Interviewer: The target is a DUF86 domain-containing protein from Methylobacterium.

Target sequence: MPFPPSERERAACADMIANAERVARFVAGFTLETFEADERTHFAVVRCLEIISEASRRLSAETRARYPDVPWRQIADAGSVYRHSYHRVTLDIVWLTVHHELPVLVAACRAELDRAPDS

Starting minibinder: SREATKQYFLRVHKRIFPSLKKLDLEDREKLLDIFKGVFATFLRAMDADKEVKRKFNEREAELKASE

Predicted structure:
Amino acid sequence: MPFPPSERERAACADMIANAERVARFVAGFTLETFEADERTHFAVVRCLEIISEASRRLSAETRARYPDVPWRQIADAGSVYRHSYHRVTLDIVWLTVHHELPVLVAACRAELDRAPDS
Amino acid sequence: SREATKQYFLRVHKRIFPSLKKLDLEDREKLLDIFKGVFATFLRAMDADKEVKRKFNEREAELKASE
Repeated sequence: MPFPPSERERAACADMIANAERVARFVAGFTLETFEADERTHFAVVRCLEIISEASRRLSAETRARYPDVPWRQIADAGSVYRHSYHRVTLDIVWLTVHHELPVLVAACRAELDRAPDS
Repeated sequence: SREATKQYFLRVHKRIFPSLKKLDLEDREKLLDIFKGVFATFLRAMDADKEVKRKFNEREAELKASE
């Protein structure tokens, strides 16, 4: 890894925020029904979620423990699940993730970026 | 609104659980696990609403019993 651990975690938080913001733009103006019908938007959103999933794996257990309301294990697992187990029902879960999980994740990532370094 | 969000969730999980049942067991377990993460964040936002939690648990139990 070319980055020091603290830079790696800050970059991971930035990646998660940037991709969550992309998702928000991609789904702006959609309903669940129009989202289900728009294949291009599905792929764009899912790709962003895969990036978020991988970025979350770059956080230490200590960092994740600071934000216990975030379902870190499920987020970290989701990228592989989408690659290997993508089904019609996955769209319903993705829609809920975007609207109910990503805001919690973003708040945690912003709090981590605003946190003063201790050591 | 909180009530509208609650009714939306109750409607969506009513669709999700039968769809999970149609999947092979490996995919079902993986997708259910992802869904449980989302549900945990939703339940927190609903102040641990008892009806929301009860309906989820009921449907999860029905899914497991079908295995």

Designer: All structures and outcomes here are computed predictions, not measurements.

Interviewer: In the binder, Tyr8 hydrogen-bonds to target Trp95 and touches Leu96, while Arg44 forms a salt bridge with target Asp69. True or false: the Y8R/R44K variant and the starting design bind about equally?

Designer: True, as predicted, so the starting design remains the running best. Lys44 keeps the salt bridge, while Arg8 has no lasting contact, suggesting the tyrosine is dispensable.

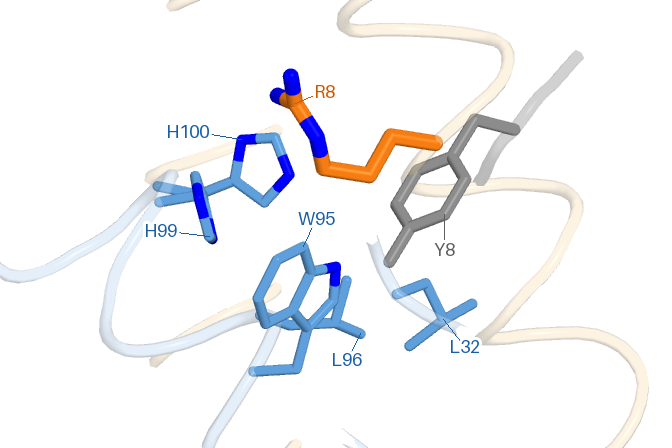
Y8R near target Trp95 and Leu96, with the old side chain gray, the new orange and target residues blue. Dashes in these pictures mark polar contacts in a single prediction; the discussion ignores those that don't recur across predictions.

Interviewer: Binder Ile16 touches target Val89 and Asp92; binder Ile34 meets target Gln74, Asp77, Ala78 and Val81. Does I16G/I34F strengthen or weaken the complex?

Designer: It is predicted to weaken it greatly, leaving no reliable binding arrangement. Glycine may loosen the first helix, or phenylalanine may crowd the interface.

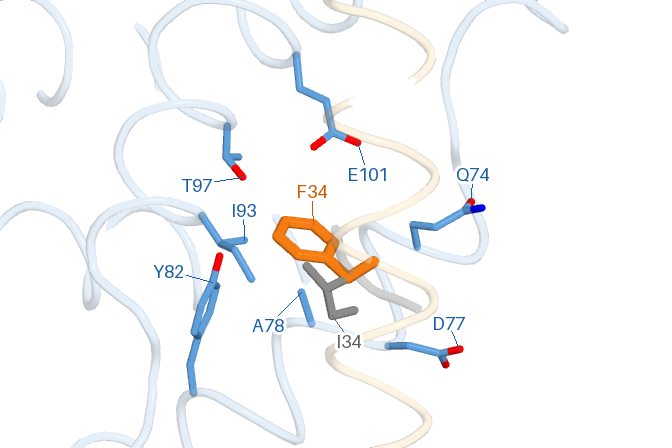
I34F with target Gln74, Asp77 and Ala78.

Interviewer: Binder Phe35 lies against target Ile93 and Leu96, and binder Val38 against target Leu96, Thr97 and Glu101. Is F35W/V38H favourable or unfavourable?

Designer: Strongly unfavourable in the prediction, with no dependable placement on the target. This largely nonpolar patch may not accommodate the extra bulk or histidine's polarity.

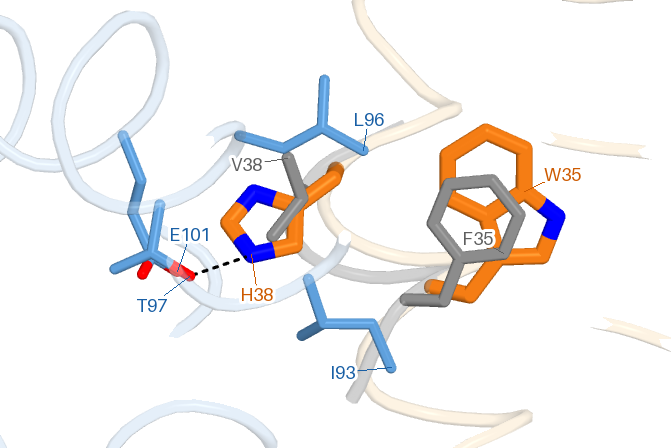
F35W/V38H with target Ile93, Leu96, Thr97 and Glu101.

Interviewer: Binder His13 has no stable contact; binder Thr41 touches target Pro71 and Glu101 and hydrogen-bonds to the His100 backbone. Is H13M/T41V predicted to bind better?

Designer: Yes, predicted better, and it becomes the running best. Val41 meets target Pro71 and Val104, while Met13 stays unengaged. Nonpolar packing may outweigh the lost hydrogen bonds, though neither mutation is isolated.

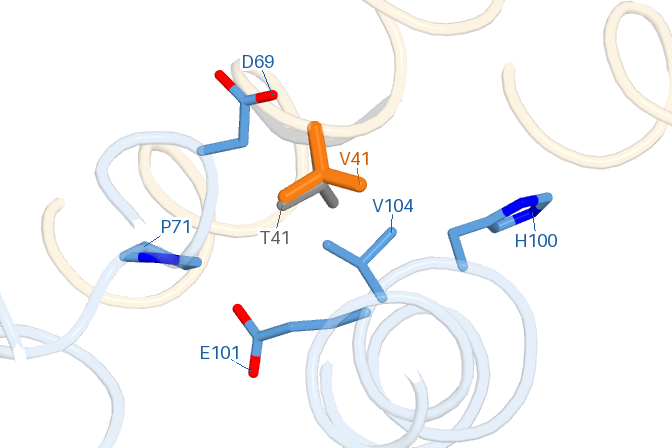
T41V with target Pro71, His100, Glu101 and Val104.

Interviewer: Leu23, in a binder loop, touches target His87, and binder Val41 has those Pro71 and Val104 contacts. Does L23F/V41L bind less well than the running best?

Designer: Yes, less well by prediction. Phe23 adds target Ser85 and Val89, and Leu41 adds target Glu101, but binder Asp27 loses its hydrogen bond to His87. Larger side chains may displace useful neighbours.

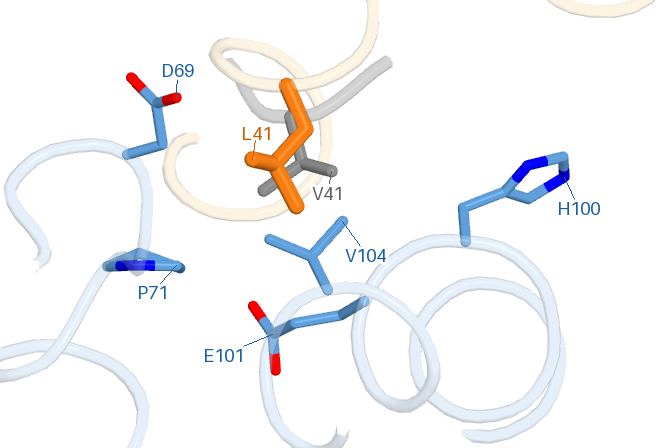
V41L with target Pro71, Glu101 and Val104.

Interviewer: Binder Val12 rests on target Leu96, and binder Leu23 on target His87. True or false: V12M/L23E and the running best bind about equally?

Designer: False; predicted binding is far worse, and no convincing complex emerges. Methionine may be too long, or glutamate may be a poor substitute for the loop's nonpolar contact.

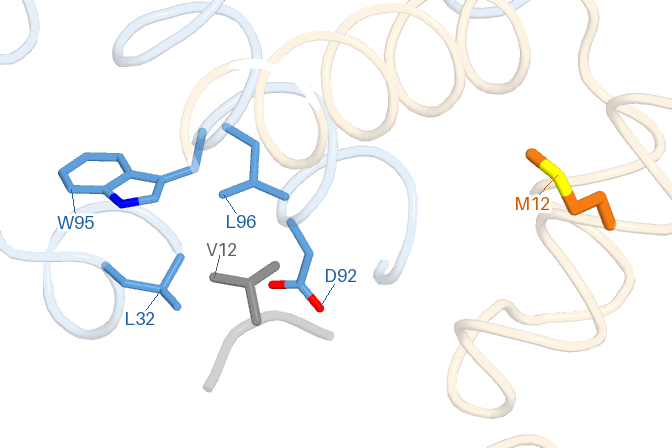
V12M laid onto the earlier design's pose, with target Leu32, Asp92 and Leu96.

Interviewer: Binder Leu20 touches target Val89. Binder Asp33 pairs with target Arg73 but sits near the like-charged Asp77. Does L20D/D33Y strengthen or weaken the complex?

Designer: It weakens the modelled complex. Tyr33 lies against target Arg73, Gln74 and Asp77, without the salt bridge. Binder Asp20, Ile16 and Ser19 all lack contact with target Val89, suggesting that a charge fits poorly beside it.

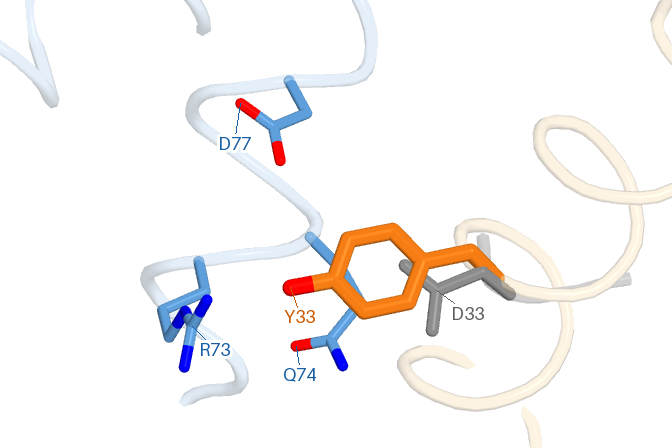
D33Y with target Arg73, Gln74 and Asp77.

Interviewer: Glu29 and Lys53, in the binder's second and third helices, make no consistent target contact. Is E29R/K53Q favourable or unfavourable?

Designer: Favourable in the prediction, so both carry forward. Neither new residue engages the target, but binder Val38 regains a backbone hydrogen bond to target Glu101, and binder Phe42 again touches target His100. The contacts don't explain how the mutations produce this.

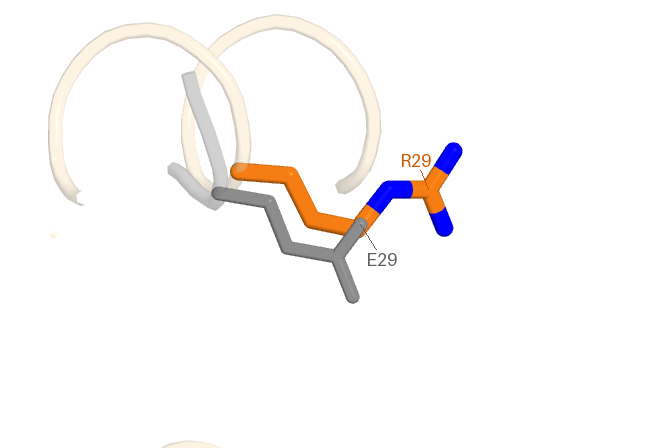
E29R, with no target residue close enough to be drawn.

Interviewer: Binder Arg15 forms a salt bridge with target Asp92; binder Val38 touches target Leu96 and Thr97. Is R15L/V38Y predicted to be the better binder?

Designer: No, predicted far worse. Leu15 touches Asp92 but cannot pair with its charge, and Tyr38 trades Thr97 for target His100. Either the lost salt bridge or the bulky ring could be responsible.

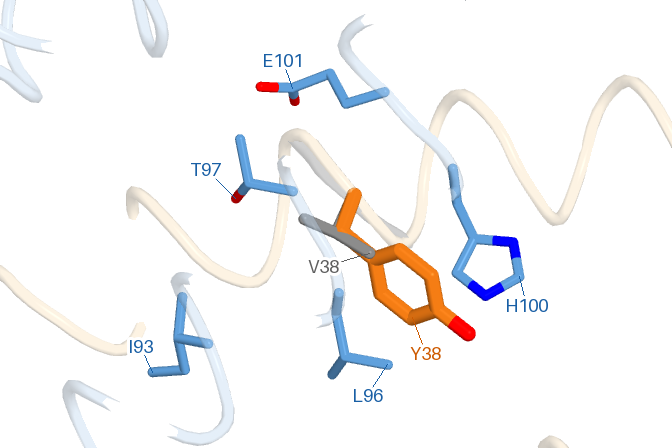
V38Y with target Leu96, Thr97 and His100.

Interviewer: Binder Ile34 now contacts target Gln74, Asp77, Ala78, Val81 and Tyr82. Does I34W bind less well than the running best?

Designer: Yes, it is expected to bind less well. Tryptophan leaves Gln74 and Asp77 for target Thr90, Ile93 and Val94, while binder Leu31 loses Thr90 and Ile93. The ring seems to intrude on its neighbour's space.

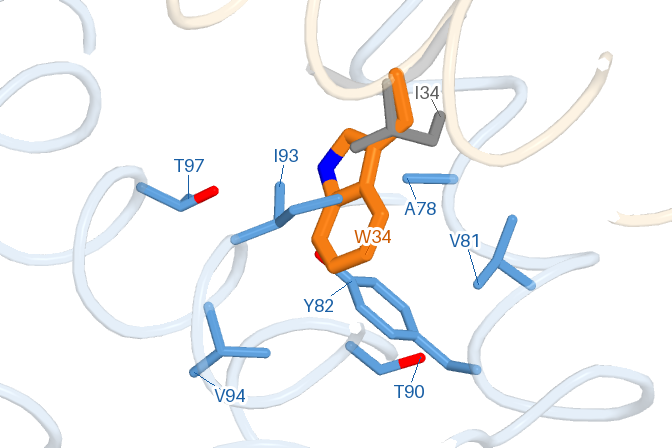
I34W with target Val81, Thr90, Ile93 and Val94.

Interviewer: Binder Lys30 touches target Val81, and Asp47, in a binder loop, has no regular target partner. True or false: K30L/D47G and the running best bind about equally?

Designer: True, predicted about equal, so neither mutation is kept. Leu30 still touches Val81 and Gly47 remains unengaged. Lysine's hydrocarbon stem probably already supplies what leucine offers.

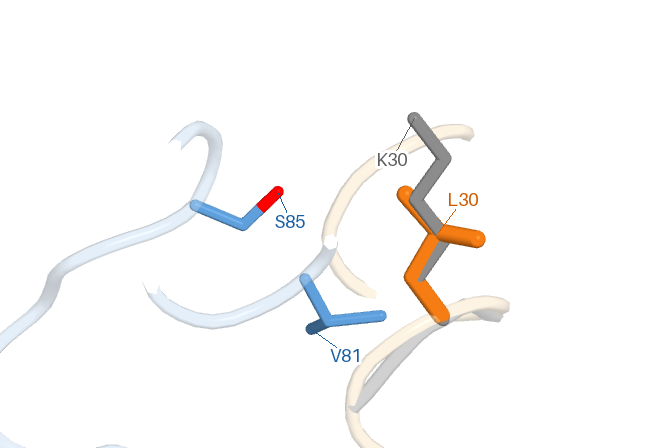
K30L with target Val81 and Ser85.

Interviewer: Binder Tyr8 touches target Leu96, and binder Val41 now meets target Pro71 and Glu101. Does Y8L/V41H strengthen or weaken the complex?

Designer: It sharply weakens predicted binding. Leu8 holds no contact, and His41 leaves both partners for target Asp69. I suspect the lost packing at Pro71, although the two mutations are confounded.

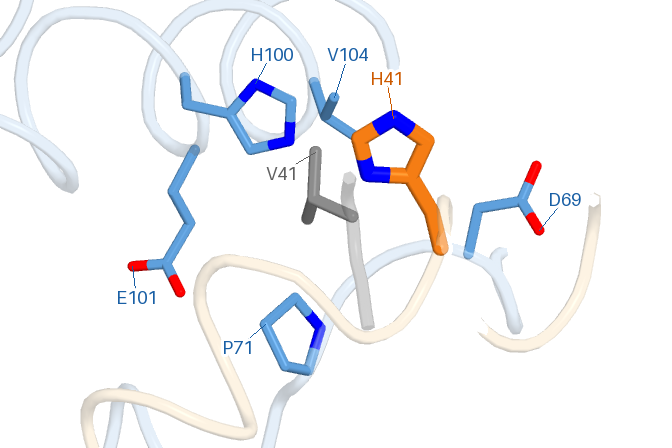
V41H with target Asp69, Pro71 and Glu101.

Interviewer: Binder Arg15 pairs with target Asp92, and binder Leu20 rests against target Val89. Is R15K/L20Y favourable or unfavourable?

Designer: Very unfavourable, as computed. Yet Lys15 forms salt bridges with target Glu36 and Asp92, and Tyr20 retains Val89. Some packing at target His87 and Tyr82 disappears, but the contacts don't readily explain so large a drop.

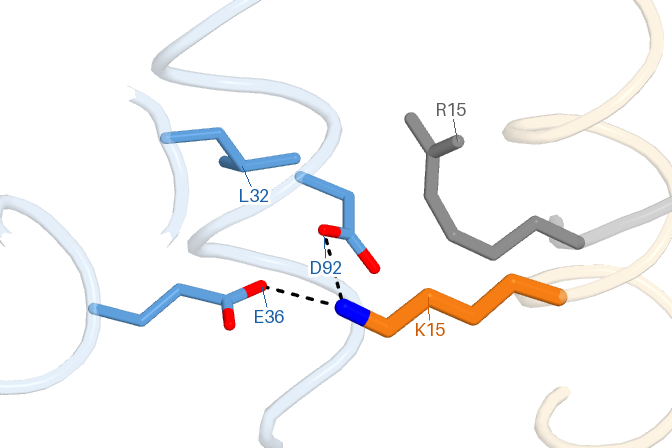
R15K with target Leu32, Glu36 and Asp92.

Interviewer: Binder Leu31 touches target Val81, Ser85, Thr90 and Ile93, beside binder Ile34 on the target's Gln74-to-Tyr82 stretch. Is L31F/I34L predicted to bind better?

Designer: No, predicted worse. Phe31 adds target His87 and Val89, but binder Ile16 loses Val89, and Leu34 lacks the contact with target Asp77. The ring may crowd the first helix, or leucine's branching may fit less well.

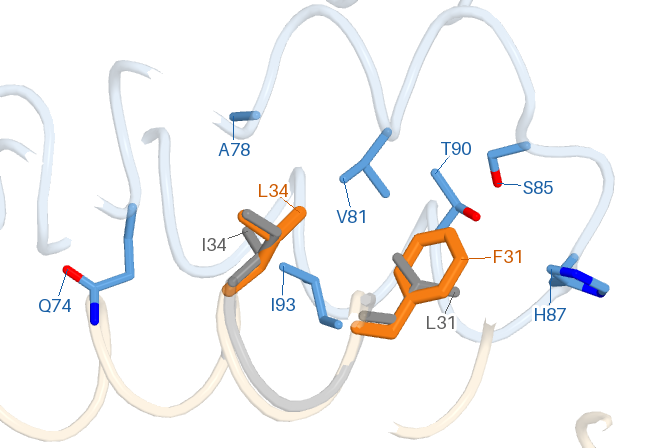
L31F/I34L with target Ala78, Val81, His87 and Ile93.

Interviewer: Binder Val41 sits against target Pro71 and Glu101. Does V41N alone bind less well than the running best?

Designer: Yes, far less well in the prediction. Asn41 turns to target Asp69 and hydrogen-bonds to its backbone, while binder Arg44 loses its packing there. Like histidine, asparagine leaves Pro71, suggesting this site prefers a compact nonpolar group.

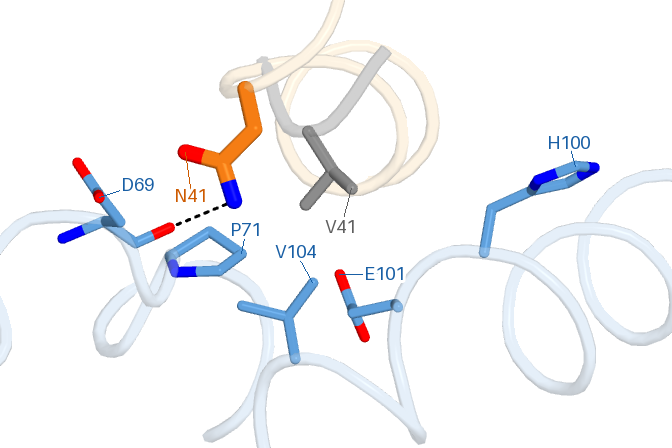
V41N with target Asp69, Pro71 and Glu101.

Interviewer: Binder Tyr8 leans on target Leu96. True or false: Y8E and the running best bind about equally?

Designer: False; the variant is predicted to bind better and is kept. Glu8 has no persistent target contact, but binder Phe9 now meets target Leu96 and His100, and binder Arg11 forms a salt bridge with target Glu33. The first helix may settle differently. Variants with arginine or leucine here brought no gain, so removing the ring may not suffice, though both carried second mutations.

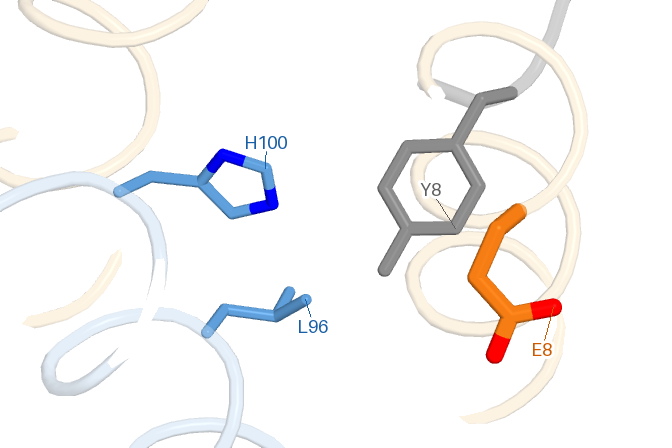
Y8E with target Leu96 and His100.

Interviewer: Which design is best overall?

Designer: The one carrying Y8E/H13M/E29R/T41V/K53Q. It is predicted to bind far better than the start, with a confidently modelled interface.

Final sequence: SREATKQEFLRVMKRIFPSLKKLDLEDRRKLLDIFKGVFAVFLRAMDADKEVQRKFNEREAELKASE

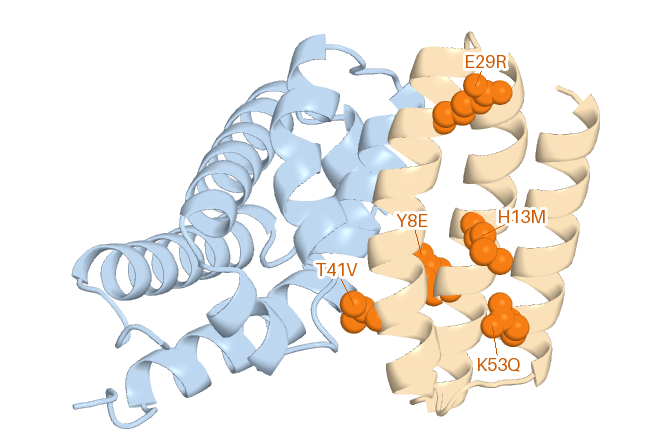
The final complex, target pale blue and binder pale orange, with side chains that differ from the start as orange spheres.

Interviewer: What does this target want from a binder?

Designer: The predictions favour closely fitted nonpolar side chains on two helices. On the binder's first, Phe9, Val12, Ile16 and Leu20 cover the target around Val89 and Leu96. On its second, Leu31, Ile34, Phe35 and Val38 cover target Ala78, Val81, Ile93 and Leu96. Single mutations give the clearest preferences: isoleucine over tryptophan at binder position 34, valine over asparagine at 41, facing target Pro71, and glutamate over tyrosine at 8.

Around that core, the favoured design has complementary polar groups: binder Arg11 with target Glu33, Arg15 with target Glu36 and Asp92, Asp27 with target Ser85 and His87, Asp33 with target Arg73, and Arg44 with target Asp69.

The predictions argue against enlarging core residues or making nonpolar contacts polar, though much of that evidence comes from paired mutations. A bigger side chain can reach more of the target while costing its neighbours their contacts.